Client: An aspartate sits on a helix of ribonuclease VapC, its negative charge right beside a patch of hydrophobic side chains. That is the site for my nanobody.

The target sequence is: MTVVVDTSAVLAVLLGEPDASRYADALSRNIGDLHMSAVSLVETRIVLESRKGPDAAADLETLIARVSIRVEAVTADQADRAWGAWRRFGKGCHPARLNLGDCFSYALVRALRGNLLYKGDDFSQTDVPALLG

The starting nanobody is: QVQLVESGGGVVQPGRSLRLSCAASGFTISTLSMGWYRQAPGKQRELVARIGPNGNYINYADSVKGRFTISRDNSKNTMYLQMNSLKPEDTAVYYCAAKEFILSGGFIDHWGQGTQVTVSS

Consultant: That aspartate is the target's D59. Every structure here is predicted, and every verdict on binding is computed from those structures, so nothing is measured. Each mutant is made from and compared with the baseline, meaning the best design so far.

Client: The binder's F107, in CDR3, rests against target L14, D59 and T62. Would the F107H mutant bind better or worse than the baseline?

Consultant: Worse, by prediction. No reliable bound arrangement emerges, so there are no new contacts to read. Histidine is smaller and more polar than phenylalanine, and may cover the target's L14 poorly.

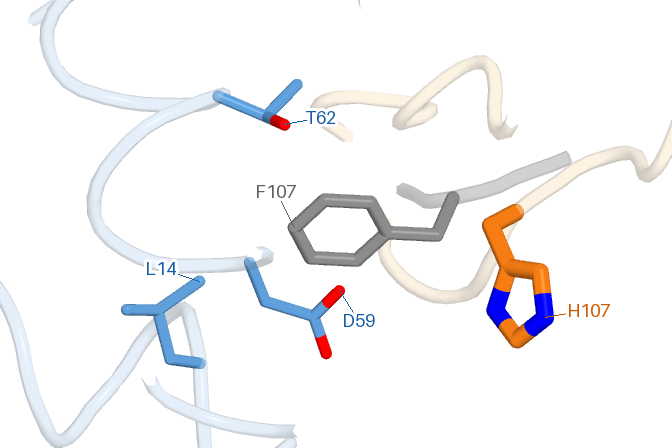
F107H beside target L14, D59 and T62, with the old side chain in gray, the new one in orange and target residues in blue. Throughout, dashed lines are the polar contacts of just the one model drawn; the description keeps to bonds found in a majority of the models.

Client: In CDR2, Y57 hydrogen-bonds to the backbone of target P54 and lies against A57, A58 and E61. Is Y57P expected to increase affinity?

Consultant: No, essentially no change is expected, and tyrosine stays. Proline keeps only the contacts with target A57 and E61, and binder S33 loses its side-chain hydrogen bond to target T62. The lost interactions may contribute little in this design.

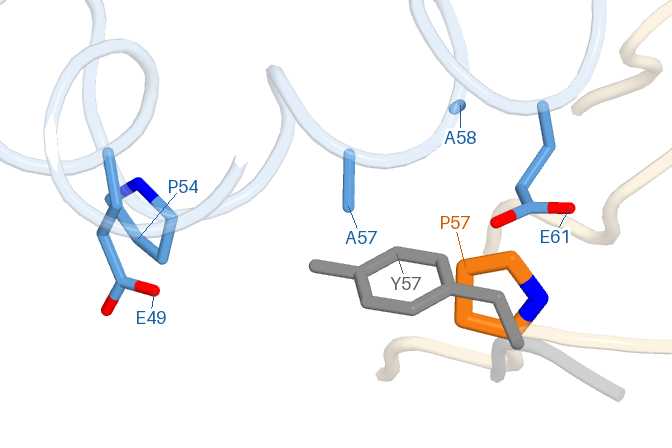
Y57P with target E49, P54, A57, A58 and E61.

Client: Back at the ring touching target L14, D59 and T62, does the nanobody bind better with F107Y?

Consultant: No, it is predicted to bind worse, and its placement on the target is uncertain. Tyrosine adds only a hydroxyl, which may be costly to bury here.

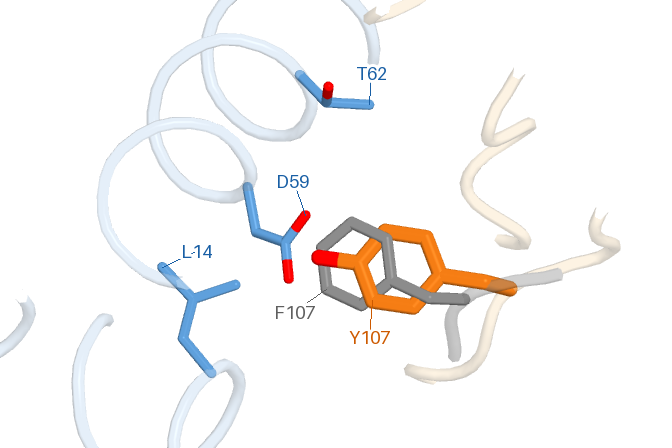
F107Y with target L14, D59 and T62.

Client: L32, in CDR1, only grazes target T62. How does the L32A mutant compare in affinity?

Consultant: It is predicted to outperform the baseline, so L32A is carried forward. Alanine also just grazes T62, but binder L103 now reaches target I31, while binder S33 loses a hydrogen bond to T62. The benefit looks indirect: a smaller side chain may let the loops settle differently.

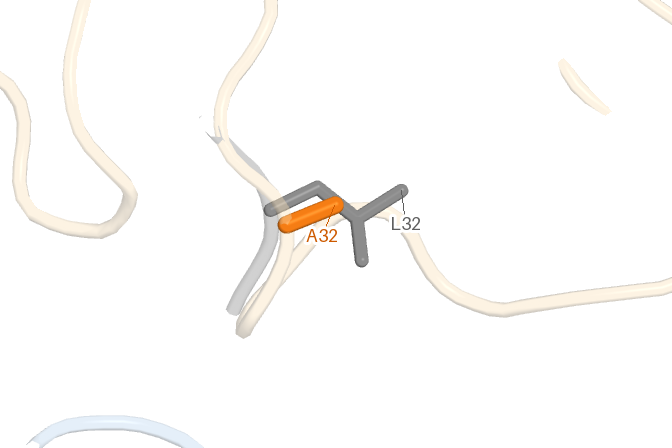
L32A, with no target residue near enough to be drawn.

Client: L103, in CDR3, now sits against target S28, I31 and R66. Is L103Q likely to strengthen binding?

Consultant: No, it is predicted to weaken it. Glutamine only brushes those residues, probably because a polar amide is a poor substitute for leucine's hydrocarbon surface. Binder P53 and Y57 gain contacts, apparently without compensating, and binder R50 loses its packing against target D55.

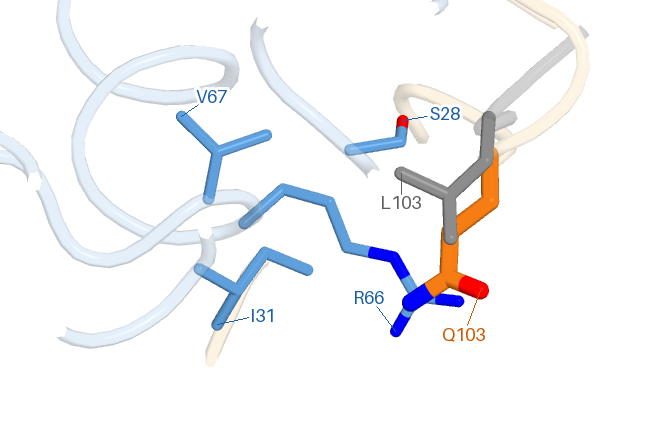
L103Q with target S28, I31, R66 and V67.

Client: K99, in CDR3, lies against target D59 and forms a salt bridge with it. Would K99R bind better or worse?

Consultant: Better in the prediction, and K99R joins the baseline. Arginine keeps the salt bridge, binder P53 gains contact with target T62, and binder Y57 hydrogen-bonds to target D55. Arginine's flat, forked tip may hold a carboxylate in a better geometry than lysine's amine does.

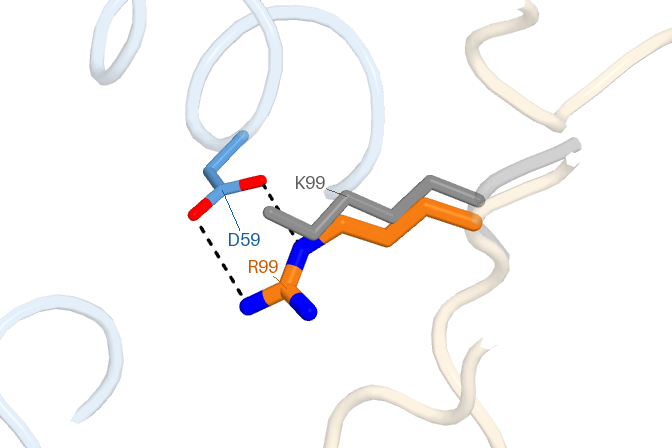
K99R with target D59.

Client: G52, in CDR2, scarcely reaches target E61. Is G52S expected to increase affinity?

Consultant: No, a decrease is expected. Serine presses against E61, and binder Y57 loses its hydrogen bond to target D55. The loop may need glycine's small size or backbone freedom.

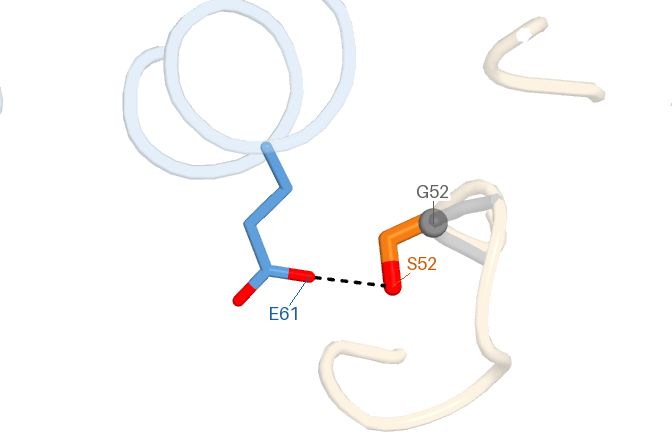
G52S with target E61.

Client: On this baseline, binder F107 still meets target L14, D59 and T62. Does F107Y bind better alongside L32A and K99R?

Consultant: No, predicted binding is far worse. Tyrosine keeps those contacts and even adds a hydrogen bond to the backbone of D59, so the contacts alone do not explain the drop. Stripping water from the hydroxyl may cost more than that bond repays.

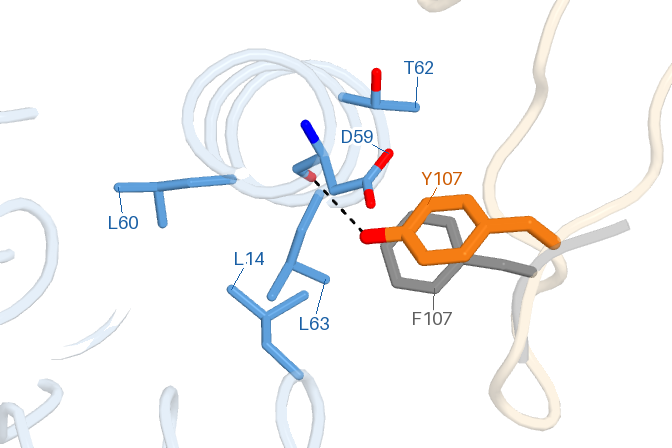
F107Y with target L14, D59, L60, T62 and L63.

Client: How does F107M, facing the same target residues, compare with the baseline?

Consultant: Its predicted affinity falls short. Methionine still touches target L14, D59 and T62, though binder P53 loses contact with T62. A flexible chain probably fills this space less well than a rigid ring, despite being hydrophobic.

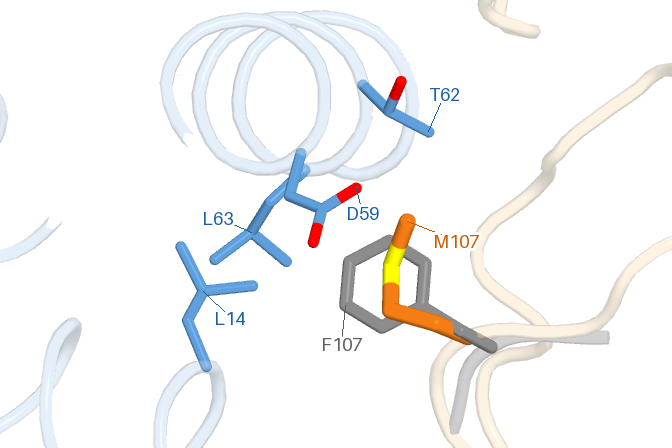
F107M with target L14, D59, T62 and L63.

Client: I102, in CDR3, makes no lasting contact with the target. Is I102L likely to strengthen binding?

Consultant: Yes, the prediction favors it, and I102L is kept. Leucine makes no lasting contact either, so contacts offer no explanation. Moving the side chain's branch away from the backbone might help the loop position its neighbors, F101 and L103.

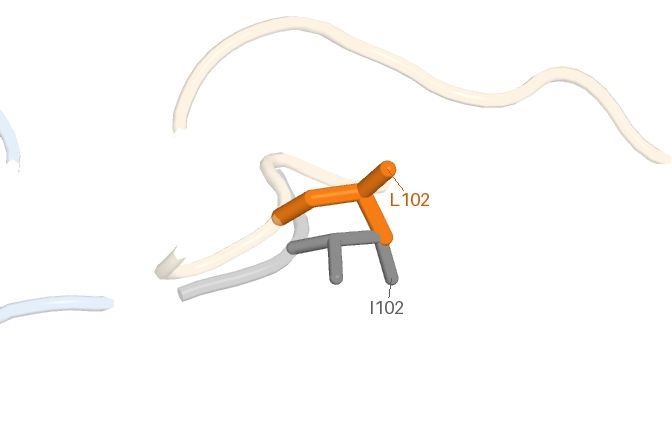
I102L, with no target residue near enough to be drawn.

Client: T31, in CDR1, leans on target A65 and R66. Would T31F bind better or worse?

Consultant: Neither; predicted binding is about the same, so threonine stays. Phenylalanine touches the same residues, which suggests there is room for bulk here but little to gain from it.

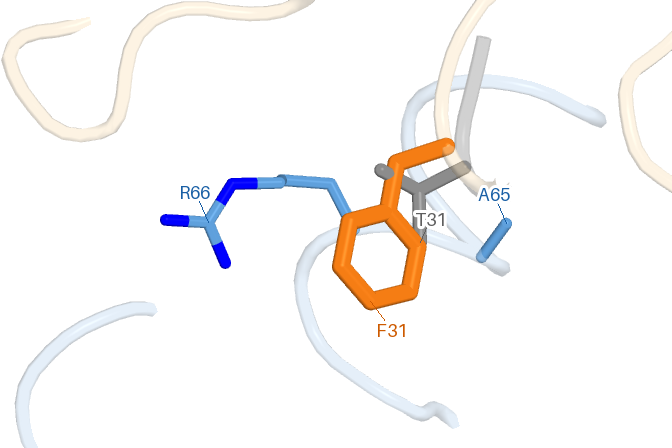
T31F with target A65 and R66.

Client: Binder R99 lies against target D59 and pairs with its charge. Is R99L expected to increase affinity?

Consultant: No, a large decrease is expected. Leucine touches D59 but cannot form a salt bridge. Binder R50 also loses its own bridge to D59 and its contact with target A58, while binder S33 gains a hydrogen bond to the A58 backbone. Covering the aspartate without a positive partner is probably costly.

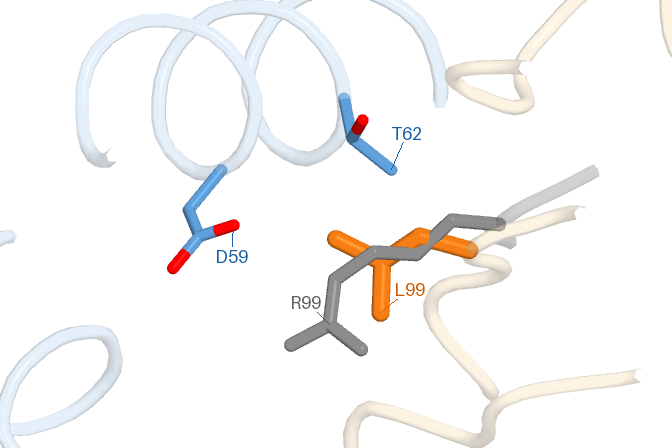
R99L with target D59 and T62.

Client: F101, in CDR3, nestles among target V13, T62, L63 and R66. Does the nanobody bind better with F101E?

Consultant: No, it is predicted to bind far worse, with no dependable model of the complex. Although target R66 offers an opposite charge, glutamate would presumably have to bury its carboxylate against the hydrophobic V13 and L63.

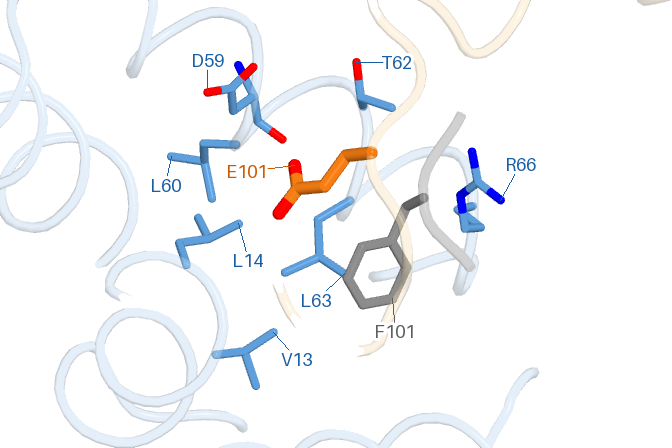
F101E with target V13, L14, D59, L60, T62, L63 and R66.

Client: Binder Y57 now touches target A57, A58 and E61, with a hydrogen bond to D55 and a backbone hydrogen bond to E61. How does Y57K compare?

Consultant: It falls short of the baseline in computed affinity. Lysine keeps only the packing against E61 and comes close to the target's R45, which probably repels it. Binder R50 loses its hold on target A58 and D59, and binder P53 on target T62. Even an acidic stretch can have a positive neighbor.

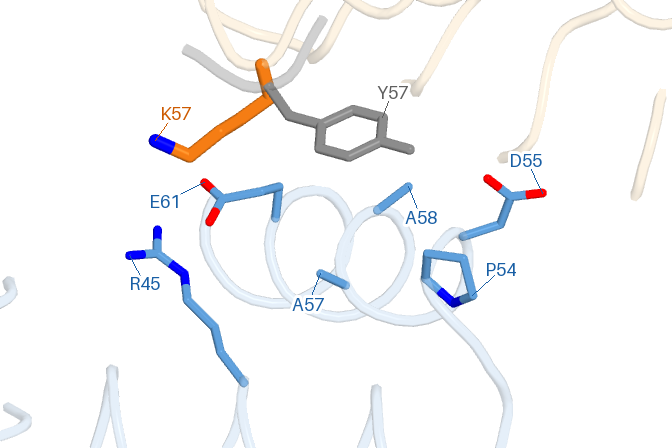
Y57K with target R45, P54, D55, A57, A58 and E61.

Client: Is F101L, replacing the ring that meets target V13, T62, L63 and R66, likely to strengthen binding?

Consultant: No, weaker binding is predicted. Leucine retains L63 and R66 and adds a backbone hydrogen bond to R66, but no longer reaches V13 or T62. Binder S33, R50 and L103 also lose contacts. Leucine seems too small to span the patch.

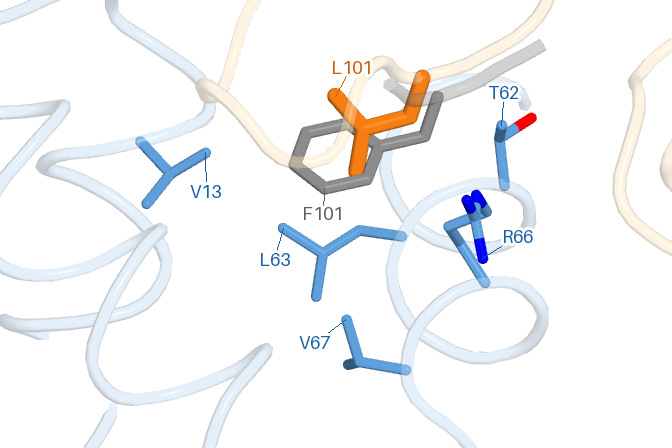
F101L with target V13, T62, L63, R66 and V67.

Client: R99K would restore lysine where the binder's arginine pairs with target D59. Would that bind better or worse?

Consultant: Worse, according to the prediction. Lysine keeps the salt bridge, and binder N56 gains a hydrogen bond to target E61. However, binder R50 loses its interactions with target A58 and D59, and binder S33 its hydrogen bond to target T62. Arginine may support the surrounding network in a way that charge alone does not.

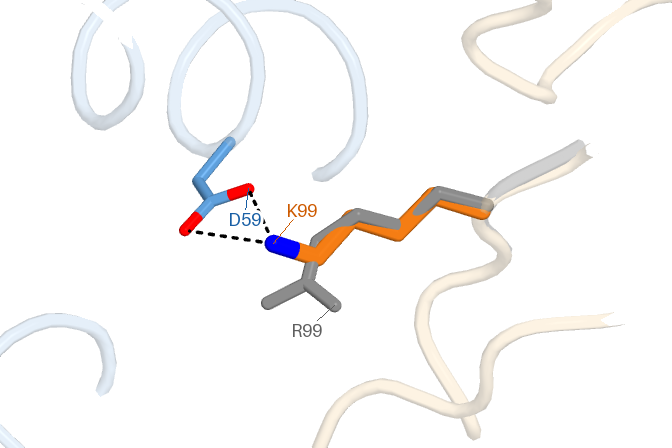
R99K with target D59.

Client: Binder F107 touches the acidic D59 as well as L14 and T62 on the target. Is F107K expected to increase affinity?

Consultant: No, a large decrease is expected, and the mutant finds no convincing position on the target. D59 already has partners in binder R50 and R99, so lysine probably crowds them with charge while giving up the ring's hydrophobic packing.

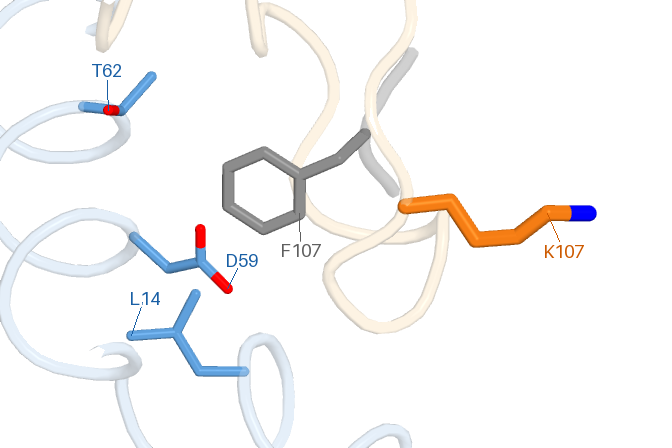
F107K laid onto the earlier design's pose, with target L14, D59 and T62.

Client: Binder L103 rests on target S28, I31 and R66. Does the nanobody bind better with L103R?

Consultant: No, modelled binding is worse. Arginine only skims target A24 and S28. Binder S33 loses its hydrogen bond to target T62, although binder Y57 gains packing against target D55. As with glutamine, lost hydrophobic contact is the likely cause, perhaps compounded by repulsion from target R66.

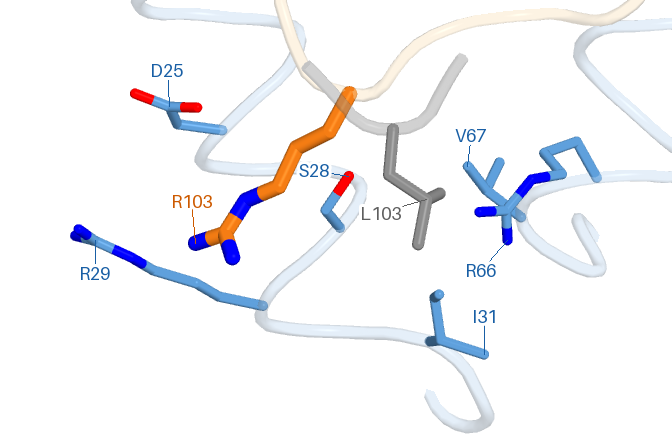
L103R with target D25, S28, R29, I31, R66 and V67.

Client: Which design comes out best overall?

Consultant: The one carrying L32A, K99R and I102L. It is predicted to bind far better than the starting nanobody, and its interface is modelled with confidence.

Its sequence is: QVQLVESGGGVVQPGRSLRLSCAASGFTISTASMGWYRQAPGKQRELVARIGPNGNYINYADSVKGRFTISRDNSKNTMYLQMNSLKPEDTAVYYCAAREFLLSGGFIDHWGQGTQVTVSS

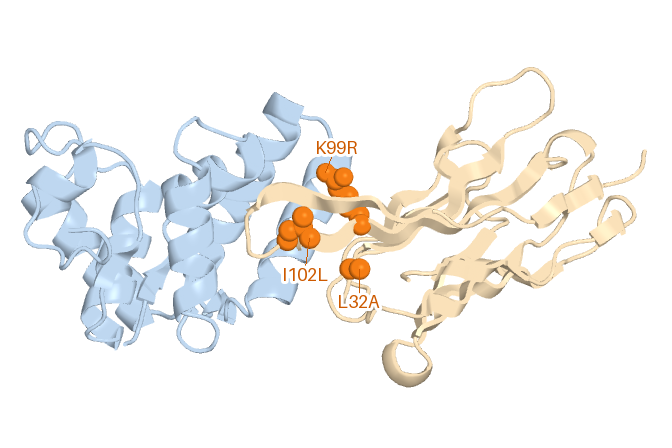
The whole final complex, with the target in pale blue, the binder in pale orange and the side chains changed by L32A, K99R and I102L as orange spheres.

Client: What does this target want from a binder?

Consultant: The predictions favor positive charge at the target's D59, with hydrophobic packing beside it. At binder position 99, arginine does better than lysine and far better than leucine, while binder R50 bridges to target D55 and D59.

In CDR3, they favor phenylalanine at 101 for target V13 and L63, leucine at 103 for target S28, I31 and R66, and phenylalanine at 107 for target L14, D59 and T62. Every polar or charged replacement tried at those positions lowers predicted binding, and so does trading either ring for the hydrophobic chain tried there.

They also favor alanine at binder position 32 and leucine at 102, probably through loop shape, and glycine over serine at 52. Binder position 31 tolerates phenylalanine, and 57 tolerates proline in the starting design, neither with a gain. They argue against lysine near the target's R45, a hydroxyl on the binder's F107 ring, and covering the target's D59 without pairing its charge.